# Shaping a nanobody against a Bacteroidota tautomerase

A leucine on a helix of this tautomerase from Bacteroidota is touched by all three binding loops (CDRs) of the starting design, a 124-residue nanobody.

Target: MPYIQLEVRNHYPIETKKALAKAIGKAYAEIMEADIRRITVTIRELGDGSIWRCSEDEPWPAAIMMCDIRSGRPESMREELSKALVLLCNTHLELAVNELNIEFTQHSGDEMYHQWLGRLSDDWKPGGN

Starting nanobody: QVQLVESGGGLVQAGGSLKVSCAASGRTDRFVIEAWFRQAPGKEREFVSGIIMKIVPVYADSVKGRFTISRDNTKNTVSLQMDSLKPEDTAVYYCAAVELPMGSTTSAEAYQYWGQGTQVTVSS

The predicted pose of the binder on its target:
């Protein structure tokens, strides 16, 4: 099951977070060729002082997104998704384009229980779920 | 040369519907956002709706539930279906696009390409 974890400093209205989650789900499903019903998004509002980007001088506040996905998608799909996610966070949360870092963690399909199949999954393949 | 051409503006009564369209020509494959802005007399251009990465629609709060943006990828056309129109929707509607946005994507300053605008007038 694709899992997208967004960690941000600020707090947002519920309707803003719901709209962002909907937008992320649509972008992921289209770009990554996935069933939107299997996508889970978390938005972790950490608060002032709880997330920092380090520097040679003072650290400064930033945001990070972790995308935990099955292995098998080519680099081009992950790159296109990343571009969409940056723009969605800018549009919905007013995060500057350079404020958000995006990380992918990929695992084999057998590290995921697939509830619809009732078994551990296979790796992702074109046309698969 | 990129060109954006709006069409479909006109006069409509309050509660009515109207569809505006934006045909894009030239090198359009690099657009990351295609958007509609509007400008009422004496006001600044304000964001109405956009499509991010040719996939995801977004809407300003003032039009959510009444306006629907869509894209025809074959014709490179972005359309805005406007339902339940109000007099406060009266404005010149502009199509805009950007390849590399600088700053806020809901700000007109982020957009590189602009159409000439189409007038939408909603009468009481």
């Amino acid at each position: 099951m694709p899992y997208i974890q967004l960690e941000v400093r600020n707090h947002y209205p519920i309707e803003t977070k719901k709209a962002l989650a909907k937008a992320i789900g649509k972008a992921y499903a289209e770009i990554m060729e996935a069933d939107i019903r299997r996508i889970t998004v978390t938005i972790r509002e950490l608060g002032d002082g709880s997330i920092w980007r380090c520097s040679e001088d003072e650290p400064w506040p930033a945001a990070i997104m972790m995308c935990d996905i099955r292995s098998g998608r080519p680099e081009s799909m992950r790159e296109e998704l990343s571009k969409a996610l940056v723009l969605l966070c800018n549009t919905h949360l007013e995060l500057a384009v350079n404020e958000l870092n995006i990380e992918f963690t990929q695992h084999s399909g057998d590290e995921m229980y697939h509830q619809w199949l009732g078994r551990l999954s296979d790796d992702w393949k074109p046309g698969g779920n | 040369q990129v060109q954006l051409v709006e069409s479909g503006g006109g006069l409509v009564q309050a509660g009515g519907s109207l569809k505006v369209s934006c045909a894009a020509s030239g090198r359009t494959d690099r657009f990351v956002i295609e958007a509609w802005f509007r400008q009422a007399p004496g006001k600044e251009r304000e964001f109405v709706s956009g499509i991010i990465m040719k996939i995801v629609p977004v809407y300003a709060d003032s039009v959510k539930g009444r306006f629907t943006i869509s894209r025809d990828n074959t014709k490179n056309t972005v359309s805005l279906q406007m339902d339940s129109l109000k007099p406060e929707d009266t404005a010149v509607y502009y199509c805009a696009a950007v390849e590399l946005p600088m700053g806020s994507t809901t700000s007109a300053e982020a957009y590189q390409y602009w159409g000439q605008g189409t007038q939408v007038t909603v009468s009481s």

That leucine is the target's Leu87, and its helix also presents Lys83, Ala84, Leu88, Asn90 and Thr91. The nanobody's CDR2 reaches a second target helix, from Ala23 to Ile31. Numbering is sequential along each chain, with no antibody scheme applied.

All structures and binding effects here come from computation, not laboratory measurement. Every mutation is in the nanobody, and each mutant is compared with its parent, the best design so far.

## M53D

Should we expect M53D to boost binding?

Prediction: No, expect a large decline. In CDR2, Met53 lies against target Lys83, Ala84 and Leu87, whereas the mutant has no reliable pose. Aspartate is short and charged, so it probably cannot replace that hydrophobic cover.

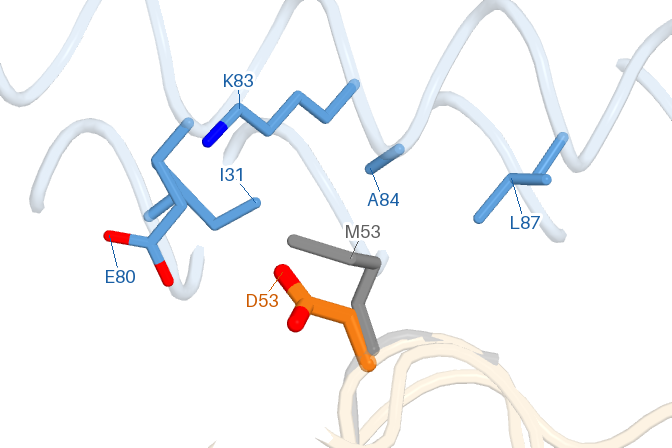
M53D overlaid on the parent's pose near target Lys83, Ala84 and Leu87, with the old side chain gray, the new one orange and target residues blue. Throughout, dashed lines are the polar contacts of just the one model drawn; the discussion ignores those that don't recur across predictions.

## I55H+T105E

True or false: I55H+T105E changes binding very little?

Prediction: False; binding deteriorates sharply. In the parent, CDR2's Ile55 touches target Lys26, Glu30 and Ile31, while CDR3's Thr105 hydrogen-bonds to target Asn90 and Thr91. The mutant cannot be placed confidently. Lost packing or a lost hydroxyl could be responsible.

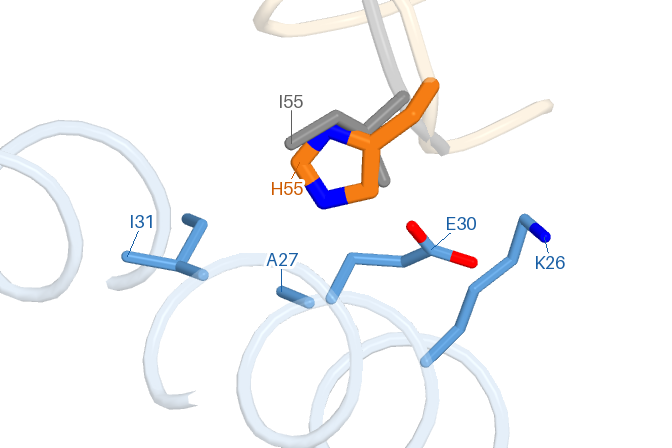
I55H overlaid on the parent's pose beside target Lys26, Glu30 and Ile31.

## M102E

With M102E, does the nanobody hold the target any differently?

Prediction: Yes, it holds on better. Neither methionine nor glutamate at this CDR3 position touches the target consistently, so contacts do not explain the gain. This mutant becomes the parent.

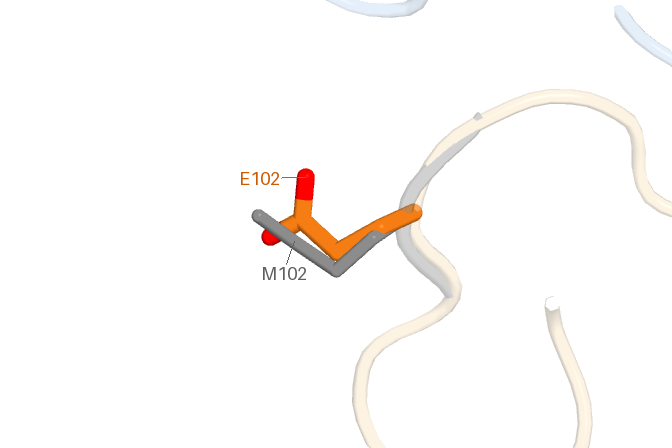
M102E, with no target residue close enough to draw.

## I55V

How would you summarise the binding consequence of I55V?

Prediction: Essentially unaltered binding. The shorter valine keeps target Glu30 and Ile31 but loses Lys26, and the nanobody's Ile52 leaves target Thr91. Those lost contacts seem dispensable. The parent stays.

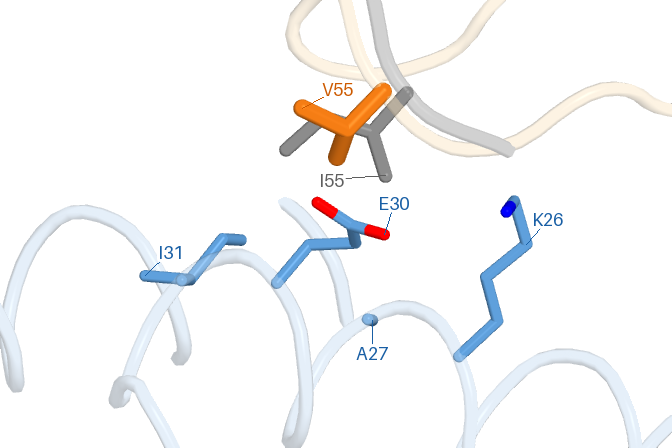
I55V beside target Lys26, Glu30 and Ile31.

## I33R

Is I33R likely to strengthen binding?

Prediction: No, expect a decline. In CDR1, Arg33 keeps isoleucine's contact with target Leu87 and adds a hydrogen bond to Asn90. The nanobody's Ile52 loses target Thr91, and its Thr105 shifts its packing from Asn90 to Thr91. The new bond may not repay the cost of putting a charge beside a leucine.

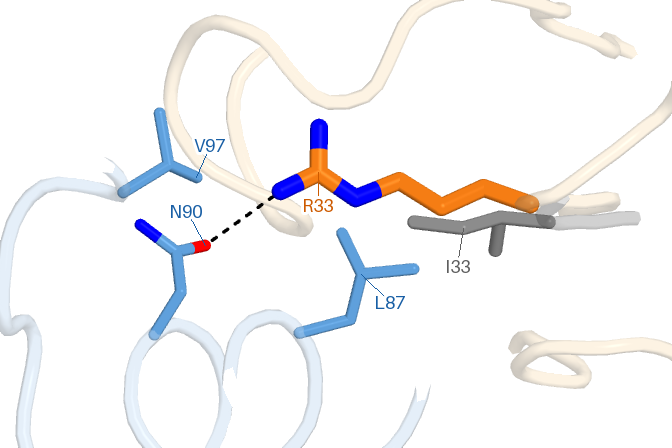
I33R near target Leu87, Asn90 and Val97.

## V56Y+G103Q

True or false: V56Y+G103Q leaves binding much as it is?

Prediction: False; binding falls steeply. CDR2's Val56 nestles among target Ala23, Ala27 and Leu88, and the backbone of CDR3's Gly103 hydrogen-bonds to target Asn90. No dependable pose emerges for the mutant. Tyrosine may crowd the pocket, or glutamine may restrict the loop.

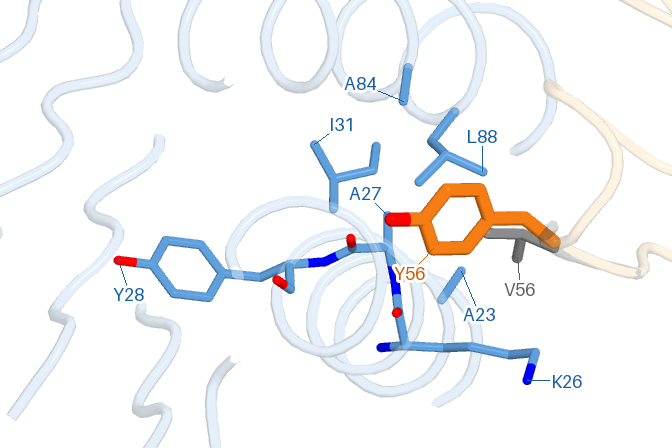
V56Y overlaid on the parent's pose among target Ala23, Ala27 and Leu88.

## Q112K

Does swapping in Q112K change the nanobody's grip?

Prediction: Not really. This CDR3 position has no lasting target contact as glutamine or lysine, which probably explains why the added charge matters little. The mutation is not kept.

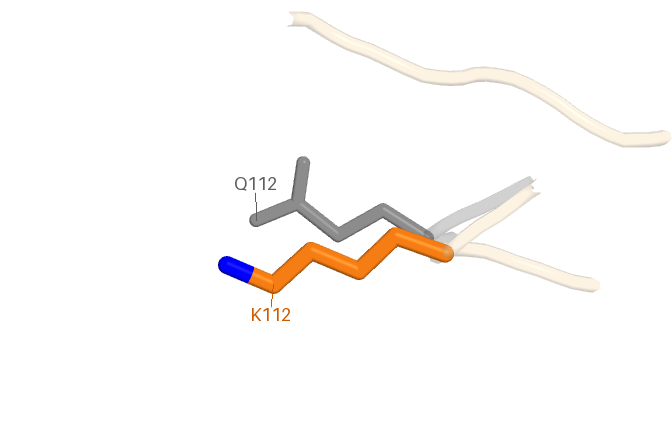
Q112K, with no target residue within drawing range.

## I33L+I52Y

What does I33L+I52Y do to binding?

Prediction: Greatly reduced binding. The parent's Ile33 touches target Leu87, and its Ile52, in CDR2, touches Leu87, Leu88 and Thr91. The mutant's placement is uncertain. Leucine changes the branching and tyrosine adds bulk, but this pair cannot separate the two effects.

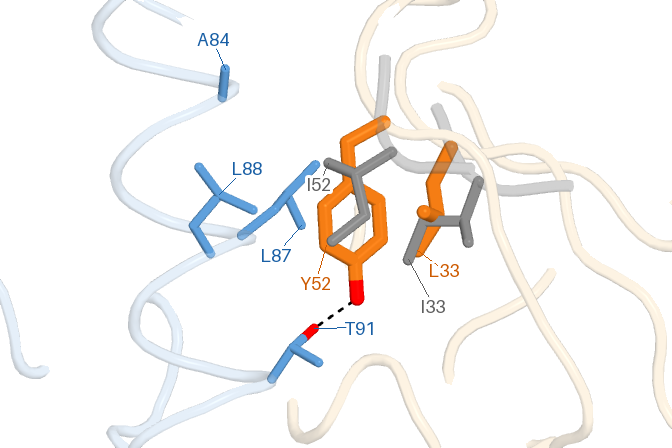
I52Y and I33L near target Ala84, Leu87, Leu88 and Thr91.

## M53Y

Should we expect a boost from M53Y?

Prediction: No, expect a large decline. Met53 in this parent spans target Glu80, Lys83, Ala84 and Leu87, while tyrosine yields no trustworthy pose. Since aspartate also fares badly, the position seems to need a flexible, nonpolar chain.

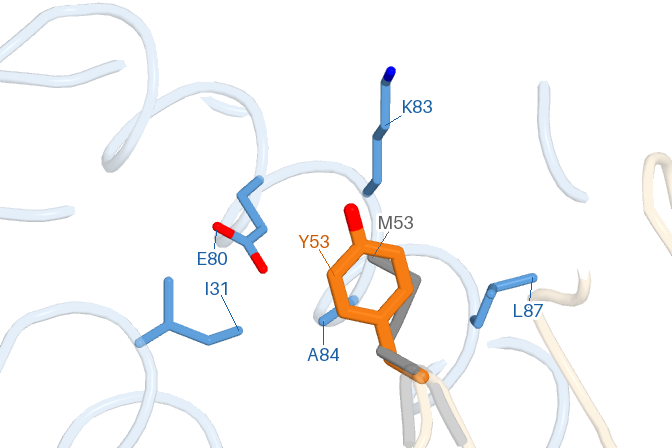
M53Y near target Glu80, Lys83, Ala84 and Leu87.

## S104V

True or false: S104V makes little difference to binding?

Prediction: True. CDR3's Ser104 only grazes target Asn90, and valine rests against Glu94 instead, while the nanobody's Ile55 loses target Lys26. A nonpolar contact with a charged residue probably offers little. Serine stays.

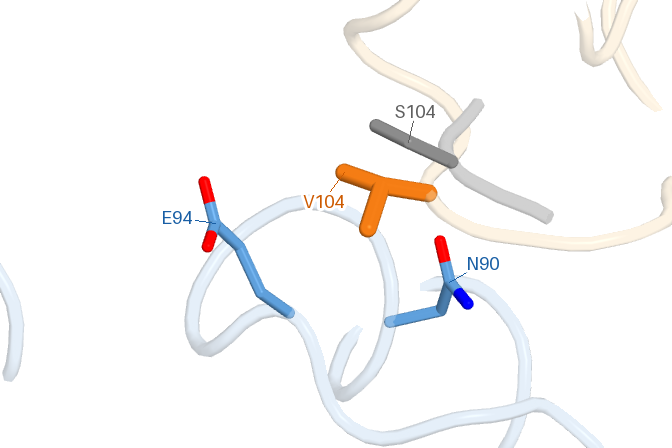
S104V near target Asn90 and Glu94.

## I52Y

With I52Y alone, does the nanobody hold on any differently?

Prediction: Yes, its hold is far weaker. Isoleucine's fit against target Leu87, Leu88 and Thr91 gives way to an unreliable pose, probably because the ring is too large. This mutation is enough to account for the drop with I33L+I52Y, leaving the effect of I33L unknown.

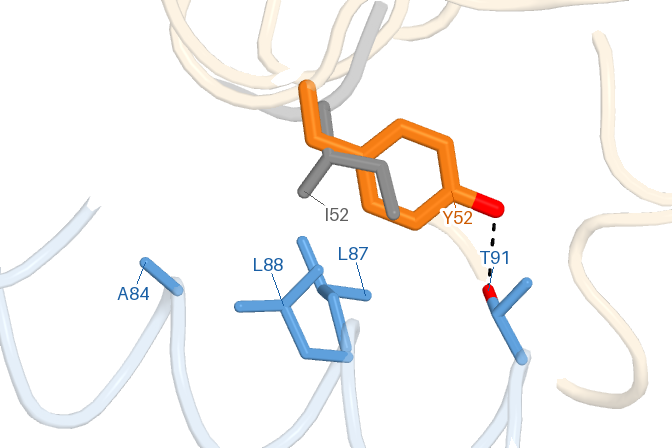
I52Y beside target Ala84, Leu87, Leu88 and Thr91.

## I55V+V58I

How would you sum up the effect of I55V+V58I?

Prediction: About the same binding. Val55 again loses target Lys26, and CDR2's Ile58 touches target Thr91 as valine does. The nanobody's Ile52 trades target Thr91 for Ala84, and its Gly103 loses the bond to Asn90. Target Leu87 gains Thr105 as a partner but loses Met53. These shifts may cancel, and the parent stays.

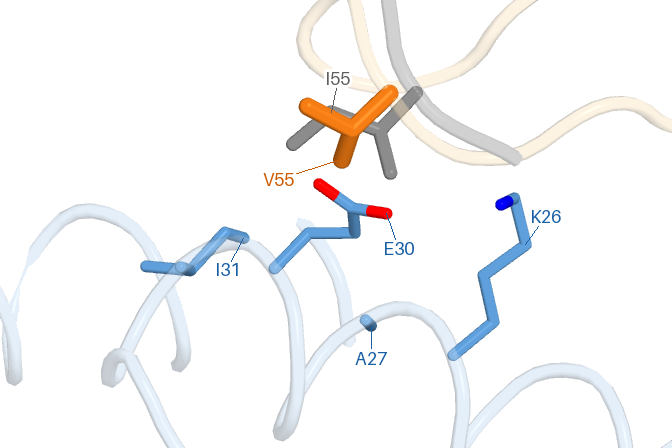
I55V near target Lys26, Ala27, Glu30 and Ile31.

## V58I+P101V

Would you expect V58I+P101V to improve binding?

Prediction: Yes, a boost is likely. Ile58 keeps target Thr91, though the nanobody's Ile52 loses it. In CDR3, Pro101 merely brushes target Leu87, whereas Val101 sits against it. Better cover of the leucine is a plausible cause, but neither mutation is tested alone. Both enter the parent.

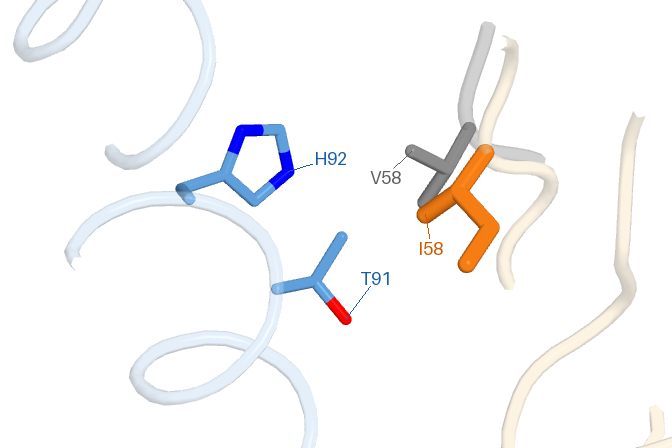
V58I beside target Thr91 and His92.

## I58L

True or false: I58L hardly affects binding?

Prediction: False; binding deteriorates. Leucine touches target Thr91 just as isoleucine does, so the contacts offer no explanation. A difference in side-chain shape may matter. Ile58 stays.

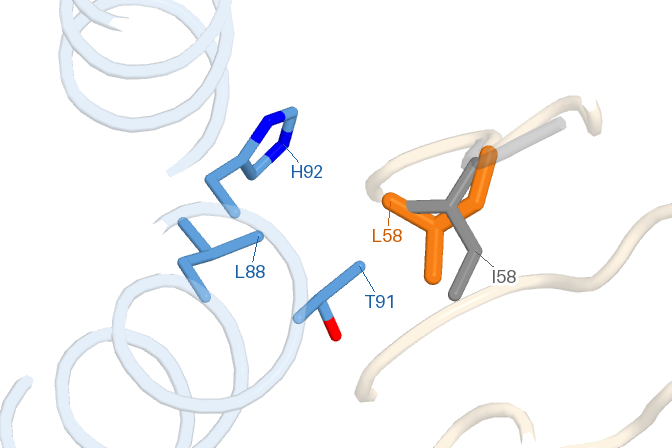
I58L near target Leu88, Thr91 and His92.

## V32M+V56W

If we swap in V32M+V56W, does the hold change?

Prediction: Yes, it loosens drastically. CDR1's Val32 touches target Leu87, and Val56 sits among target Ala23, Lys26, Ala27 and Leu88. The mutant has no convincing pose. Both mutants with a ring at position 56 fare badly, suggesting crowding, though each carries a second mutation.

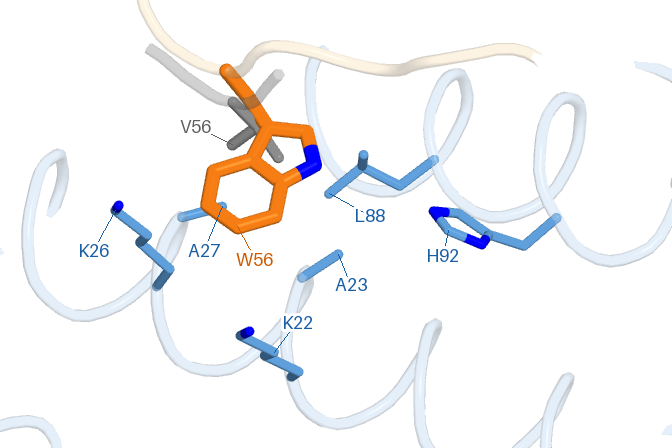
V56W among target Ala23, Lys26, Ala27 and Leu88.

## I58E

What is the binding consequence of I58E?

Prediction: Little or no change. Glutamate retains isoleucine's contact with target Thr91 and also touches and hydrogen-bonds to His92. That polar partner may offset the lost hydrophobic character. The parent keeps isoleucine.

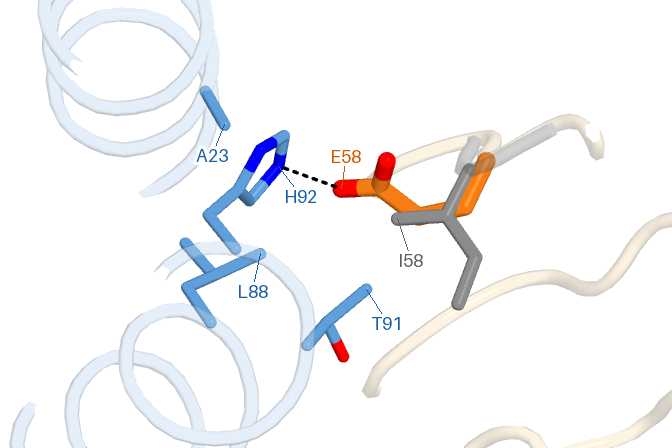
I58E near target Leu88, Thr91 and His92.

## V32K+G103R

Should V32K+G103R boost binding?

Prediction: No, expect a large decline. Val32's contact with target Leu87 becomes a faint brush of lysine against Lys83 and Leu87. Arg103 only skims target Asn90, without glycine's backbone hydrogen bond. Repulsion from target Lys83 or a distorted CDR3 could each contribute.

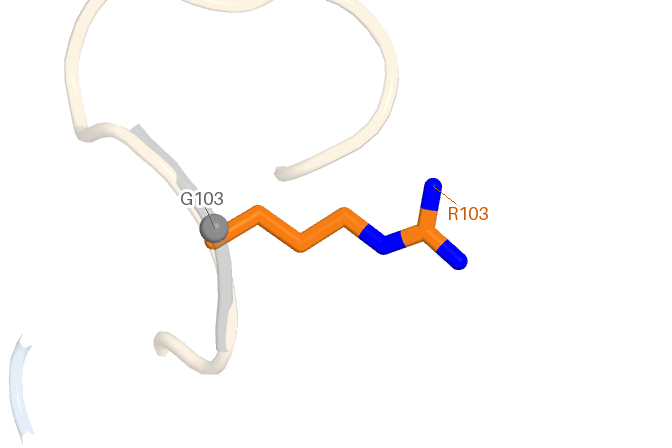
G103R, with no target residue near enough to show.

## I52V+I55V

True or false: I52V+I55V changes binding very little?

Prediction: False; binding improves. Val52 keeps target Leu87 and Leu88 and adds Ala84, while Val55 keeps Glu30 and Ile31 and loses Lys26. A smaller residue at position 52 may let CDR2 settle closer. I55V alone is neutral in an earlier parent, but I52V is never isolated, so the credit belongs to the pair. Both are kept.

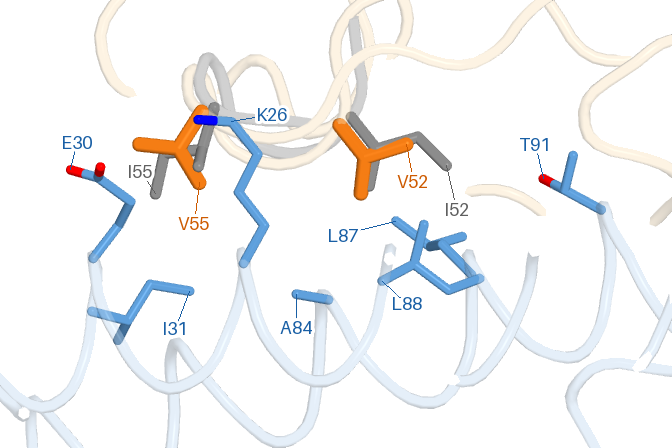
I52V and I55V near target Glu30, Ile31, Ala84, Leu87 and Leu88.

## What this target wants

The best design carries I52V+I55V+V58I+P101V+M102E. It is predicted to bind far better than the starting nanobody, with a confidently modelled interface.

Final nanobody: QVQLVESGGGLVQAGGSLKVSCAASGRTDRFVIEAWFRQAPGKEREFVSGIVMKVVPIYADSVKGRFTISRDNTKNTVSLQMDSLKPEDTAVYYCAAVELVEGSTTSAEAYQYWGQGTQVTVSS

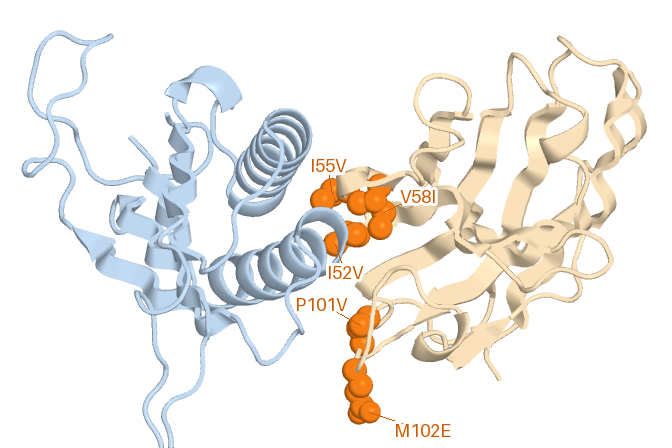
The final complex, with the target pale blue, the nanobody pale orange and side chains that differ from the start as orange spheres.

The predictions favor compact, nonpolar side chains around target Leu87, supplied by the nanobody's Val32, Ile33, Val52 and Val101. Flexible Met53 suits target Glu80, Lys83 and Ala84. Small aliphatic residues suit the other helix, with Val55 against target Glu30 and Ile31, Val56 between Ala23, Ala27 and Leu88, and Pro57 against Lys26.

At the polar edge, the favored design keeps Gly103 and Thr105 for hydrogen bonds to target Asn90, with Thr105 also bonding to Thr91. Position 58 accepts isoleucine or glutamate more readily than leucine. Glutamate is preferred over methionine at 102, despite making no steady contact.

The predictions argue against tyrosine at nanobody positions 52 and 53, aspartate at 53 and arginine at 33. Rings at 56, larger residues at 32 or 103, and I55H+T105E also look risky, although that evidence comes only from double mutants.